The target is imidazole glycerol phosphate synthase subunit HisH, from bacteria.

Target sequence: MNSVSPPIGILRYNAGNIGSVQRALARLDIPVQVIETPDQLQDVSGLIFPGAGAANAAMRDLRERGLIESIRSFQKPFLGLCLGMQLLFDFSEEGTTECLGILKGKVKSLPENVIRPHMGWNRLSTGGYAYFVHSYICEPDDPGVITQTVQYGSPICAGVRQKNFFGVQWHPEKSAEAGDQFLLSFAQLCK

Starting nanobody, numbered sequentially: QVQLVESGGGLVQPGGSLRLSCVASGFTVSNYVMNWFRQAPGKEREFVAGVAWFGDITYYADSVKGRFTVSRDDAKNTVYLQMNSLKPEDTGVYYCKRPKSSRTPPLWGQGTQVTVSS

In silico complex, binder last:
């Protein structure tokens, strides 16, 4: 009579970069399932896309797995991490890549007047410190989707939300207590 | 030193309202997910409502959606549960909880009794 809630899916397109996210969720007792195909999406309560590597390689792999339209039409909570946030937008300068086009805007290289990559701990506009490692930044067309910023030469978009799609530029799996609290909040939303 | 203290419970007629408070000491509530649970006699604790670490994101059990509202007052380091349209099945001890994280153990308050009866 009491049913177990479906697990949160973790999208895999590059096996090396999901292990840290899996371990972080396991430490929080959050059930997860690795997702590689569209068929698996109907069995999850929400979806995390822990992106790493180059935008063009990631989009090519999503296309080869048949995941693009399934992600675009996904109605449950979706969370993109780092590259996974960037791929929510229309276009990325990284590899001259057309992305998912879920959020209007583009992804550009960090300005030349700061060190690339932005690497290390930095303070979120919402409070707390998070771990960053990235060379590209999201520029949403609609600033109303921005949920967090971080100062790095200038204010940079560090988090977004539109409907069921969330994204953060930082790494919750590497951000200690702030990361734990963010992942717990996302998991509660998936219930 | 680190603790949660609930208050605001009591006896109320069906259809009535109560507002529960959960005052935190030793940590800042706005940095944490904060949940309300309840326990009826002879039953297990069940989730009621929660508020996210940041922003205005709240979540509710189906049995209380539309009737209960969770909120947070950062200046008072307090989490609230506004309970409207109370029913006899809402009777129980209401607990405030800070869920466990990888570095932080779960923290429960002592609970406050809510009784809904004629």
């Amino acid at each position: 009579m009491n049913s177990v809630s479906p697990p949160i899916g973790i999208l895999r397109y590059n096996a090396g970069n999901i292990g840290s996210v899996q371990r972080a969720l396991a430490r929080l007792d959050i059930p997860v399932q690795v997702i590689e195909t569209p068929d698996q999406l109907q069995d999850v309560s929400g979806l995390i896309f822990p992106g790493a590597g180059a935008a063009n390689a990631a989009m090519r792999d999503l296309r080869e797995r048949g995941l693009i339209e399934s992600i675009r039409s996904f109605q449950k909570p979706f969370l993109g991490l780092c590259l996974g946030m960037q791929l929510l937008f229309d276009f990325s300068e990284e590899g001259t890549t057309e992305c998912l086009g879920i959020l209007k805007g583009k992804v550009k290289s960090l300005p030349e007047n700061v060190i690339r990559p932005h690497m290390g701990w930095n303070r979120l506009s919402t409070g707390g410190y998070a771990y960053f490692v990235h060379s590209y930044i999201c520029e949403p067309d609609d600033p109303g989707v921005i949920t967090q910023t971080v100062q790095y030469g200038s204010p940079i978009c560090a988090g977004v939300r539109q409907k069921n799609f969330f994204g953060v530029q930082w790494h919750p799996e590497k951000s200690a207590e702030a990361g734990d609290q963010f992942l717990l909040s996302f998991a509660q939303l998936c219930k | 030193q680190v603790q949660l203290v609930e208050s605001g419970g009591g006896l109320v007629q069906p259809g009535g309202s109560l507002r529960l408070s959960c005052v935190a000491s030793g940590f800042t509530v706005s940095n944490y997910v904060m949940n309300w649970f309840r326990q009826a006699p002879g039953k297990e604790r069940e989730f009621v409502a929660g508020v996210a670490w940041f922003g205005d994101i709240t979540y509710y059990a189906d049995s209380v959606k539309g009737r209960f509202t969770v909120s947070r007052d950062d200046a008072k380091n307090t989490v609230y549960l506004q309970m409207n349209s109370l029913k006899p099945e809402d009777t129980g001890v209401y607990y405030c909880k800070r869920p466990k994280s990888s570095r932080t153990p779960p923290l429960w308050g002592q609970g406050t009794q809510v009784t809904v009866s004629s």

Every structure and binding outcome here is a computed prediction, and nothing has been measured.

## Candidate 1: Y32K, S102H

In the starting nanobody, Y32 rests against the target's E177 and Q181, while S102 touches R27 and hydrogen-bonds to D180 through both backbone and side chain. Substituting lysine and histidine brings a large predicted loss, so the start remains the baseline.

K32 keeps only Q181. H102 meets target A176 and retains the backbone bond to D180, but not the side-chain bond. These losses probably outweigh new contacts made by binder F54 and Y59.

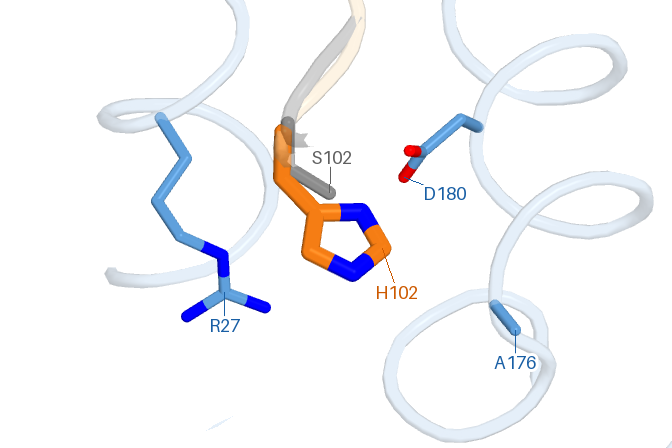
S102H beside target R27, A176 and D180, with the old side chain gray, the new one orange and target residues blue. The close-ups each come from a single predicted structure, whose polar contacts are dashed; some don't hold up in repeat predictions, and the text doesn't count them.

## Candidate 2: K100R, R103Y

In CDR3, K100 forms a salt bridge with target D29 and a hydrogen bond to the backbone of R27, while R103 only grazes target A176, E177 and D180. Predicted binding is far stronger with the two substitutions, and both enter the baseline.

R100 makes the same interactions as the lysine, and Y103 now lies against all three of its neighbors. The ring's broad surface is a plausible source of the gain, though neither substitution is tested alone.

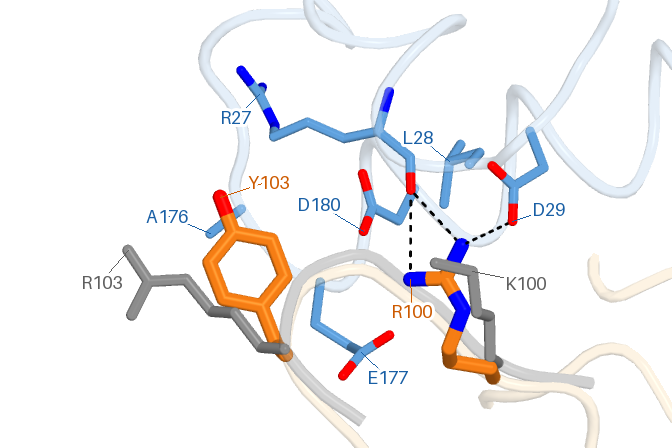
K100R and R103Y with target R27, D29, A176, E177 and D180.

## Candidate 3: Y32H, Y59I, Y103S

Three binder tyrosines change. On the target, Y32 contacts E177 and Q181, Y59 contacts Q188 and K191, and Y103 covers A176, E177 and D180. Computed binding goes down sharply, and the baseline stands.

The complex cannot be modelled reliably, so the new contacts are unknown. Replacing three large rings with smaller side chains may remove too much packing surface.

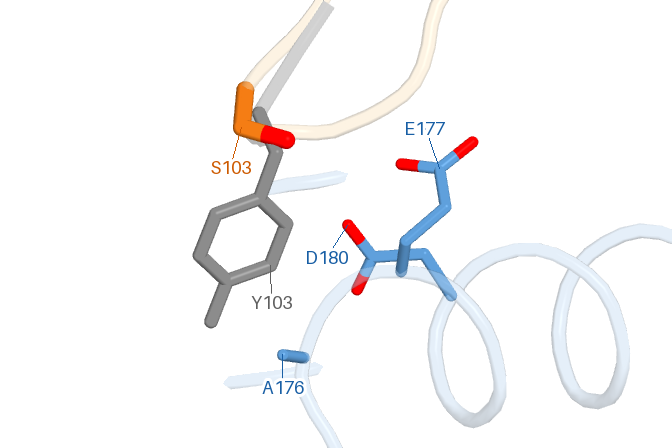
Y103S near target A176, E177 and D180.

## Candidate 4: F54M, R100G, S102D

Binder F54 sits against target Q148 and F182, R100 engages target R27 and D29, and S102 bonds twice to target D180. The candidate badly underperforms in silico and is dropped.

No dependable binding geometry emerges. Glycine cannot form the salt bridge, and aspartate would bring negative charge close to D180, so either could unsettle CDR3.

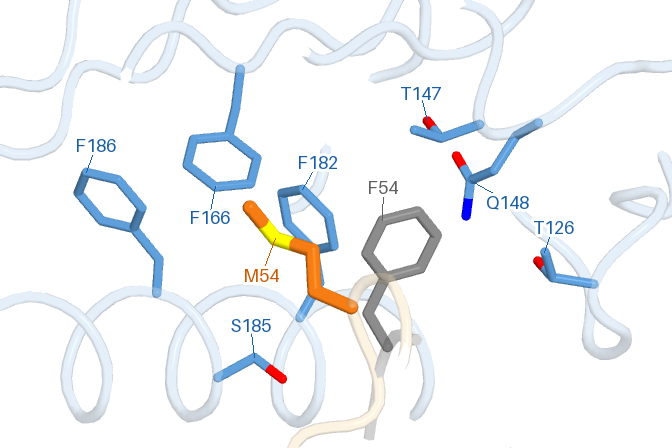
F54M among target residues including Q148, F166, F182 and F186.

## Candidate 5: Y32A, S102A

Alanine replaces both binder Y32, which lies over target E177 and Q181, and binder S102, the partner of target D180. Predicted binding is weaker, and neither substitution is kept.

A32 reaches only Q181, and binder Y103 also loses E177. A102 touches target R27 and keeps the backbone bond to D180, but lacks a hydroxyl for the second bond. New contacts from binder S30, N31 and R98 apparently do not compensate.

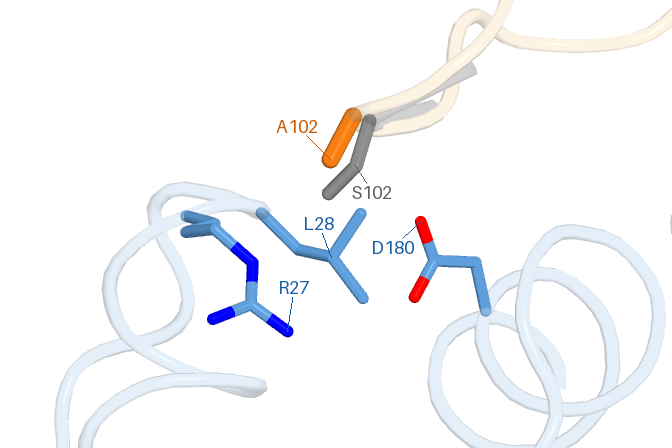
S102A with target R27, L28 and D180.

## Candidate 6: N35Y, F54W, S102Q

Three binder side chains grow: N35, which brushes target Q188; F54, against target Q148 and F182; and S102, bonded to target D180. The result is a large predicted loss, leaving the baseline unchanged.

The nanobody's placement is too uncertain to read contacts from. Crowding is a possible cause, but it cannot be assigned to one position.

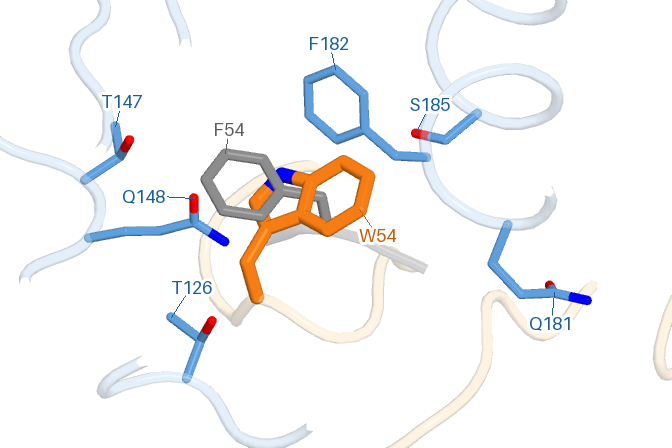
F54W near target T126, Q148, F182 and S185.

## Candidate 7: G50F, D56E, S101P

Binder G50 and D56 make marginal contact with target Q188 and R161, respectively, while S101 hydrogen-bonds to target E177 and touches D180. This combination is predicted to diminish binding greatly and is discarded.

There is no trustworthy model of the complex. Proline removes the hydroxyl and restricts the loop's backbone, and phenylalanine may not fit where glycine sits.

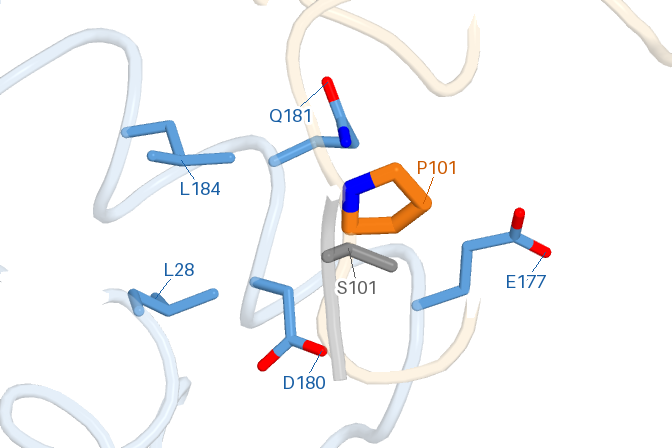
S101P beside target E177, D180, Q181 and L184.

## Candidate 8: N35D, F54D

Aspartate replaces binder N35, at the edge of target Q188, and binder F54, which leans on target Q148 and F182. Computed binding goes down, so the baseline holds.

D35 gains a hydrogen bond to Q188, but D54 has no stable target contact. A short, charged side chain probably suits the nonpolar ring of F182 poorly, costing more than the new bond returns.

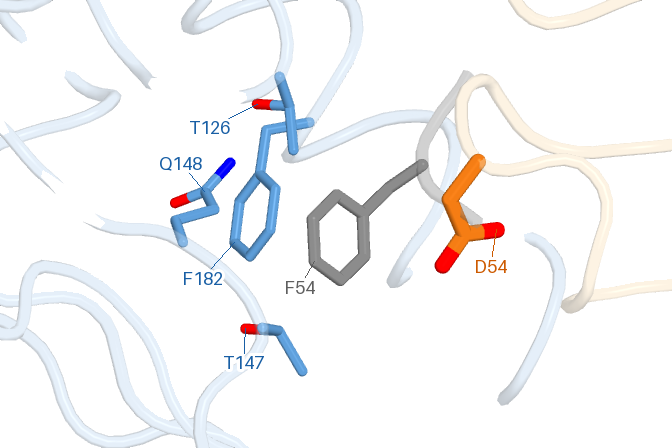
F54D with target T126, T147, Q148 and F182.

## Candidate 9: V51E, D56L, S102D

Binder V51 and D56 scarcely reach target Q188 and R161, respectively, whereas S102 holds target D180 with two hydrogen bonds. The candidate underperforms the baseline in silico and is set aside.

E51 has no lasting contact, and L56 stays marginal. D102 forms a salt bridge with target R27, but gives up the side-chain bond to D180 and sits near its like charge. Binder W53 also loses target Q181, and F54 loses F182. Repulsion and looser CDR2 packing may both contribute.

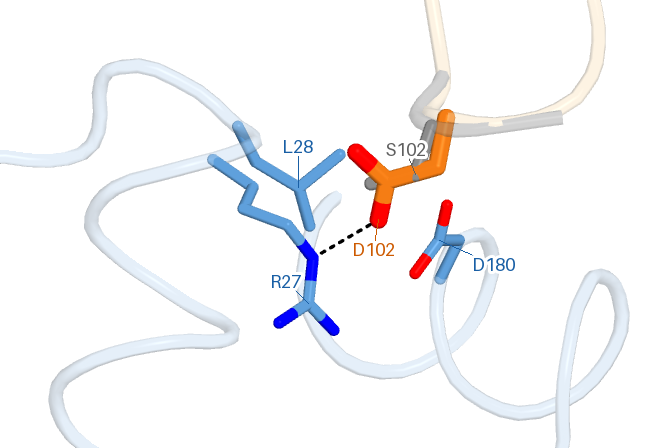
S102D beside target R27, L28 and D180.

## Candidate 10: Y32F, V33L, F54L

Binder Y32 contacts target E177 and Q181. V33 bonds through its backbone to Q181 and touches target L184 and S185, while F54 meets target Q148 and F182. Together the substitutions are predicted to boost binding, and all three join the baseline.

F32 keeps both contacts, suggesting that the tyrosine hydroxyl is dispensable. L33 retains the backbone bond and L184, and reaches target Q188 in place of S185. L54 keeps F182 and trades Q148 for target T126. The leucines may fit this helix better, though their separate effects are unknown.

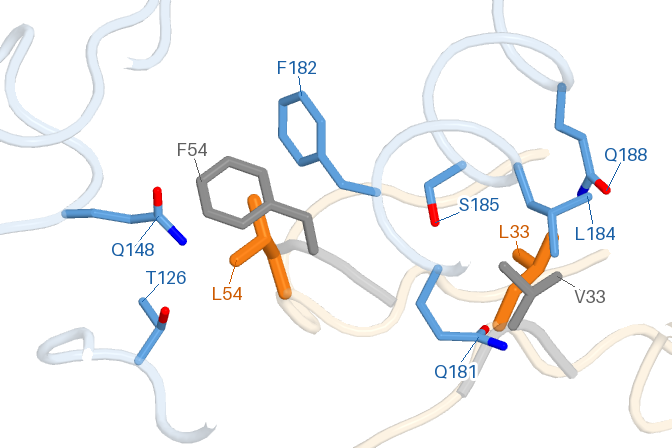
V33L and F54L with target T126, Q181, F182, L184 and Q188.

## Candidate 11: G55A, I57A

In CDR2, G55 has no consistent target contact, and I57 rests on target F166. Changing both to alanine gives a predicted loss, and the baseline stays.

Neither alanine engages the target steadily. The missing hydrophobic contact with F166 is the likely cause, although replacing glycine could also strain the loop.

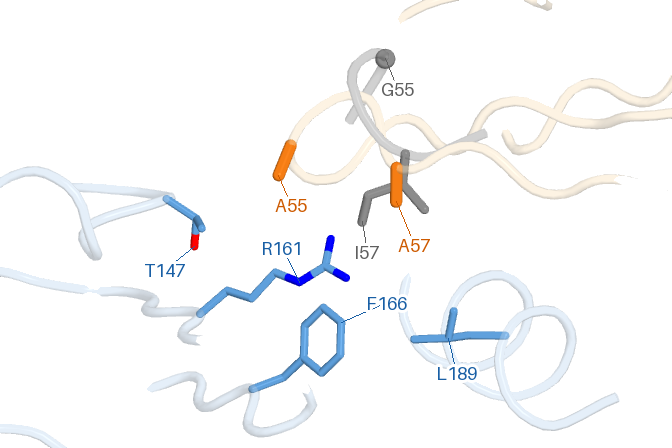
I57A and G55A near target T147, R161, F166 and L189.

## Candidate 12: F32Y, Y59S, S101A

Binder F32 touches target E177 and Q181. Y59 lies along target S185, Q188 and L189 and bonds to the S185 backbone, while S101 bonds to E177 and touches target D180. Predicted binding is weaker, so nothing carries forward.

Y32 makes the same contacts as phenylalanine. S59 has only a hydrogen bond to Q188, which binder F47 now also touches. A101 loses the E177 bond, and binder Y103 loses E177 and D180. The changes at 59 and 101 therefore seem the likelier causes.

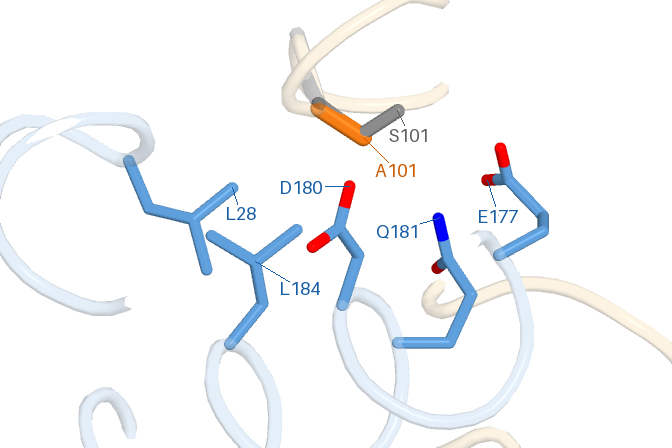
S101A beside target E177, D180, Q181 and L184.

## Candidate 13: N31Q, Y59T, Y103L

Binder N31 skims target Q181, Y59 spans target S185, Q188 and L189, and Y103 covers target A176, E177 and D180. Computed binding is essentially unchanged, and the baseline is retained.

Q31 remains peripheral. T59 loses S185 but keeps Q188 and L189, adding a hydrogen bond to Q188, and L103 keeps A176 and E177. Binder F47 and S102 pick up target Q188 and R27, respectively. Gains and losses appear to balance, so neither tyrosine seems essential.

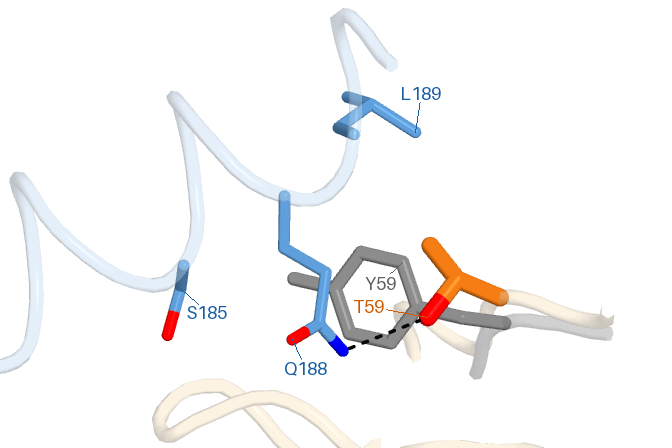
Y59T with target S185, Q188 and L189.

## Candidate 14: A52G, W53V

Binder A52 lightly touches target S185, and the bulky W53 contacts target L124, W170, Q181 and F182. The smaller pair outperforms the baseline in silico and is adopted.

G52 still only brushes S185. V53 keeps Q181 and F182 and makes a backbone hydrogen bond to S185. Binder L54 adds target S185 and F186, and I57 adds target L189. Less bulk may let CDR2 settle closer to the helix.

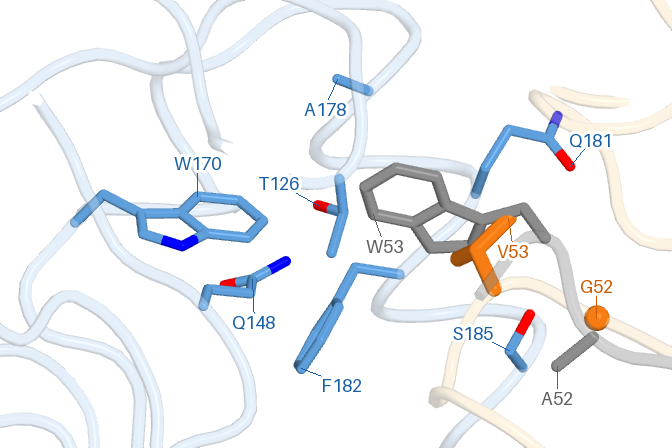
W53V and A52G near target W170, Q181, F182 and S185.

## Candidate 15: D56H, S102D, Y103F

Binder D56 has no persistent contact, S102 bonds twice to target D180, and Y103 lies on target A176, E177 and D180. Predicted binding is far weaker, and the substitutions are not kept.

The bound arrangement is uncertain, so contacts cannot explain the result. Repulsion between D102 and target D180 would fit the earlier candidates carrying this aspartate.

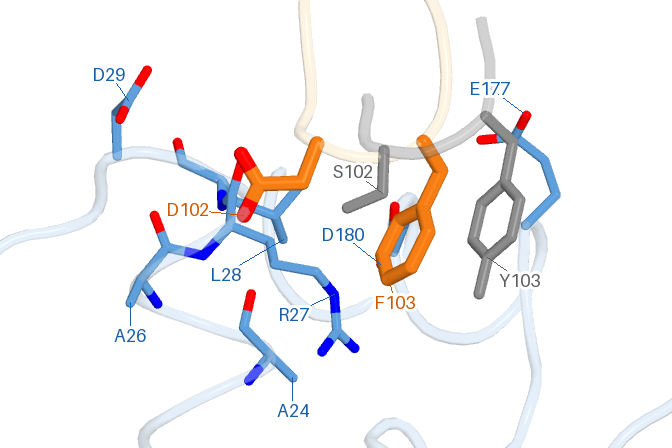
Y103F and S102D laid onto the baseline's pose, with target R27, D29, E177 and D180.

## What the predictions favor

Candidate 14 is the best design overall: QVQLVESGGGLVQPGGSLRLSCVASGFTVSNFLMNWFRQAPGKEREFVAGVGVLGDITYYADSVKGRFTVSRDDAKNTVYLQMNSLKPEDTGVYYCKRPRSSYTPPLWGQGTQVTVSS

It carries Y32F, V33L, A52G, W53V, F54L, K100R and R103Y. Its modelled interface is confident, and its predicted binding is far stronger than the starting nanobody's.

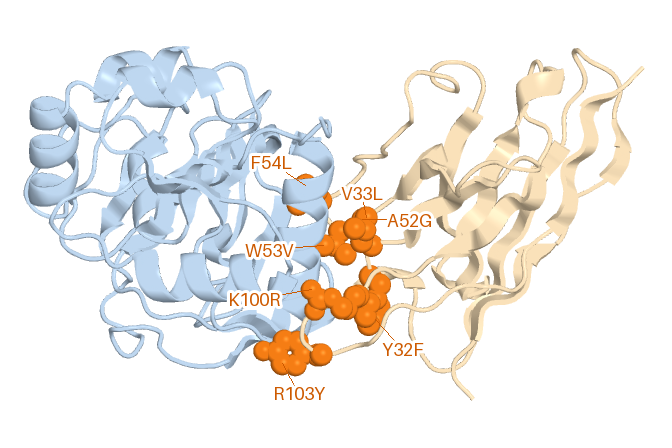
The final complex, with the target pale blue, the binder pale orange and side chains that differ from the start as orange spheres.

The predictions favor a binder that packs along the target helix from E177 to L189 and also holds R27 and D29. Every candidate combines substitutions, so preferences at single positions are inferences.

In CDR3, they favor a positive side chain at 100 for target D29, and serines at 101 and 102 to hydrogen-bond with target E177 and D180. Position 103 suits a sizeable uncharged side chain, with tyrosine retained and leucine tolerated.

In CDR1 and CDR2, the preference is mostly hydrophobic: phenylalanine or tyrosine at 32, leucine at 33 against target L184, valine and leucine at 53 and 54 around target F182, and isoleucine at 57 on target F166. Tyrosine or threonine at 59 can supply both a hydrogen bond and packing on target Q188 and L189.

The changes to avoid are charge at 54, loss of the positive side chain at 100, and trimming 32, 57 or 101 to alanine. Above all, the predictions favor keeping binder S102: every candidate that replaces it underperforms in silico, even one that gains a salt bridge.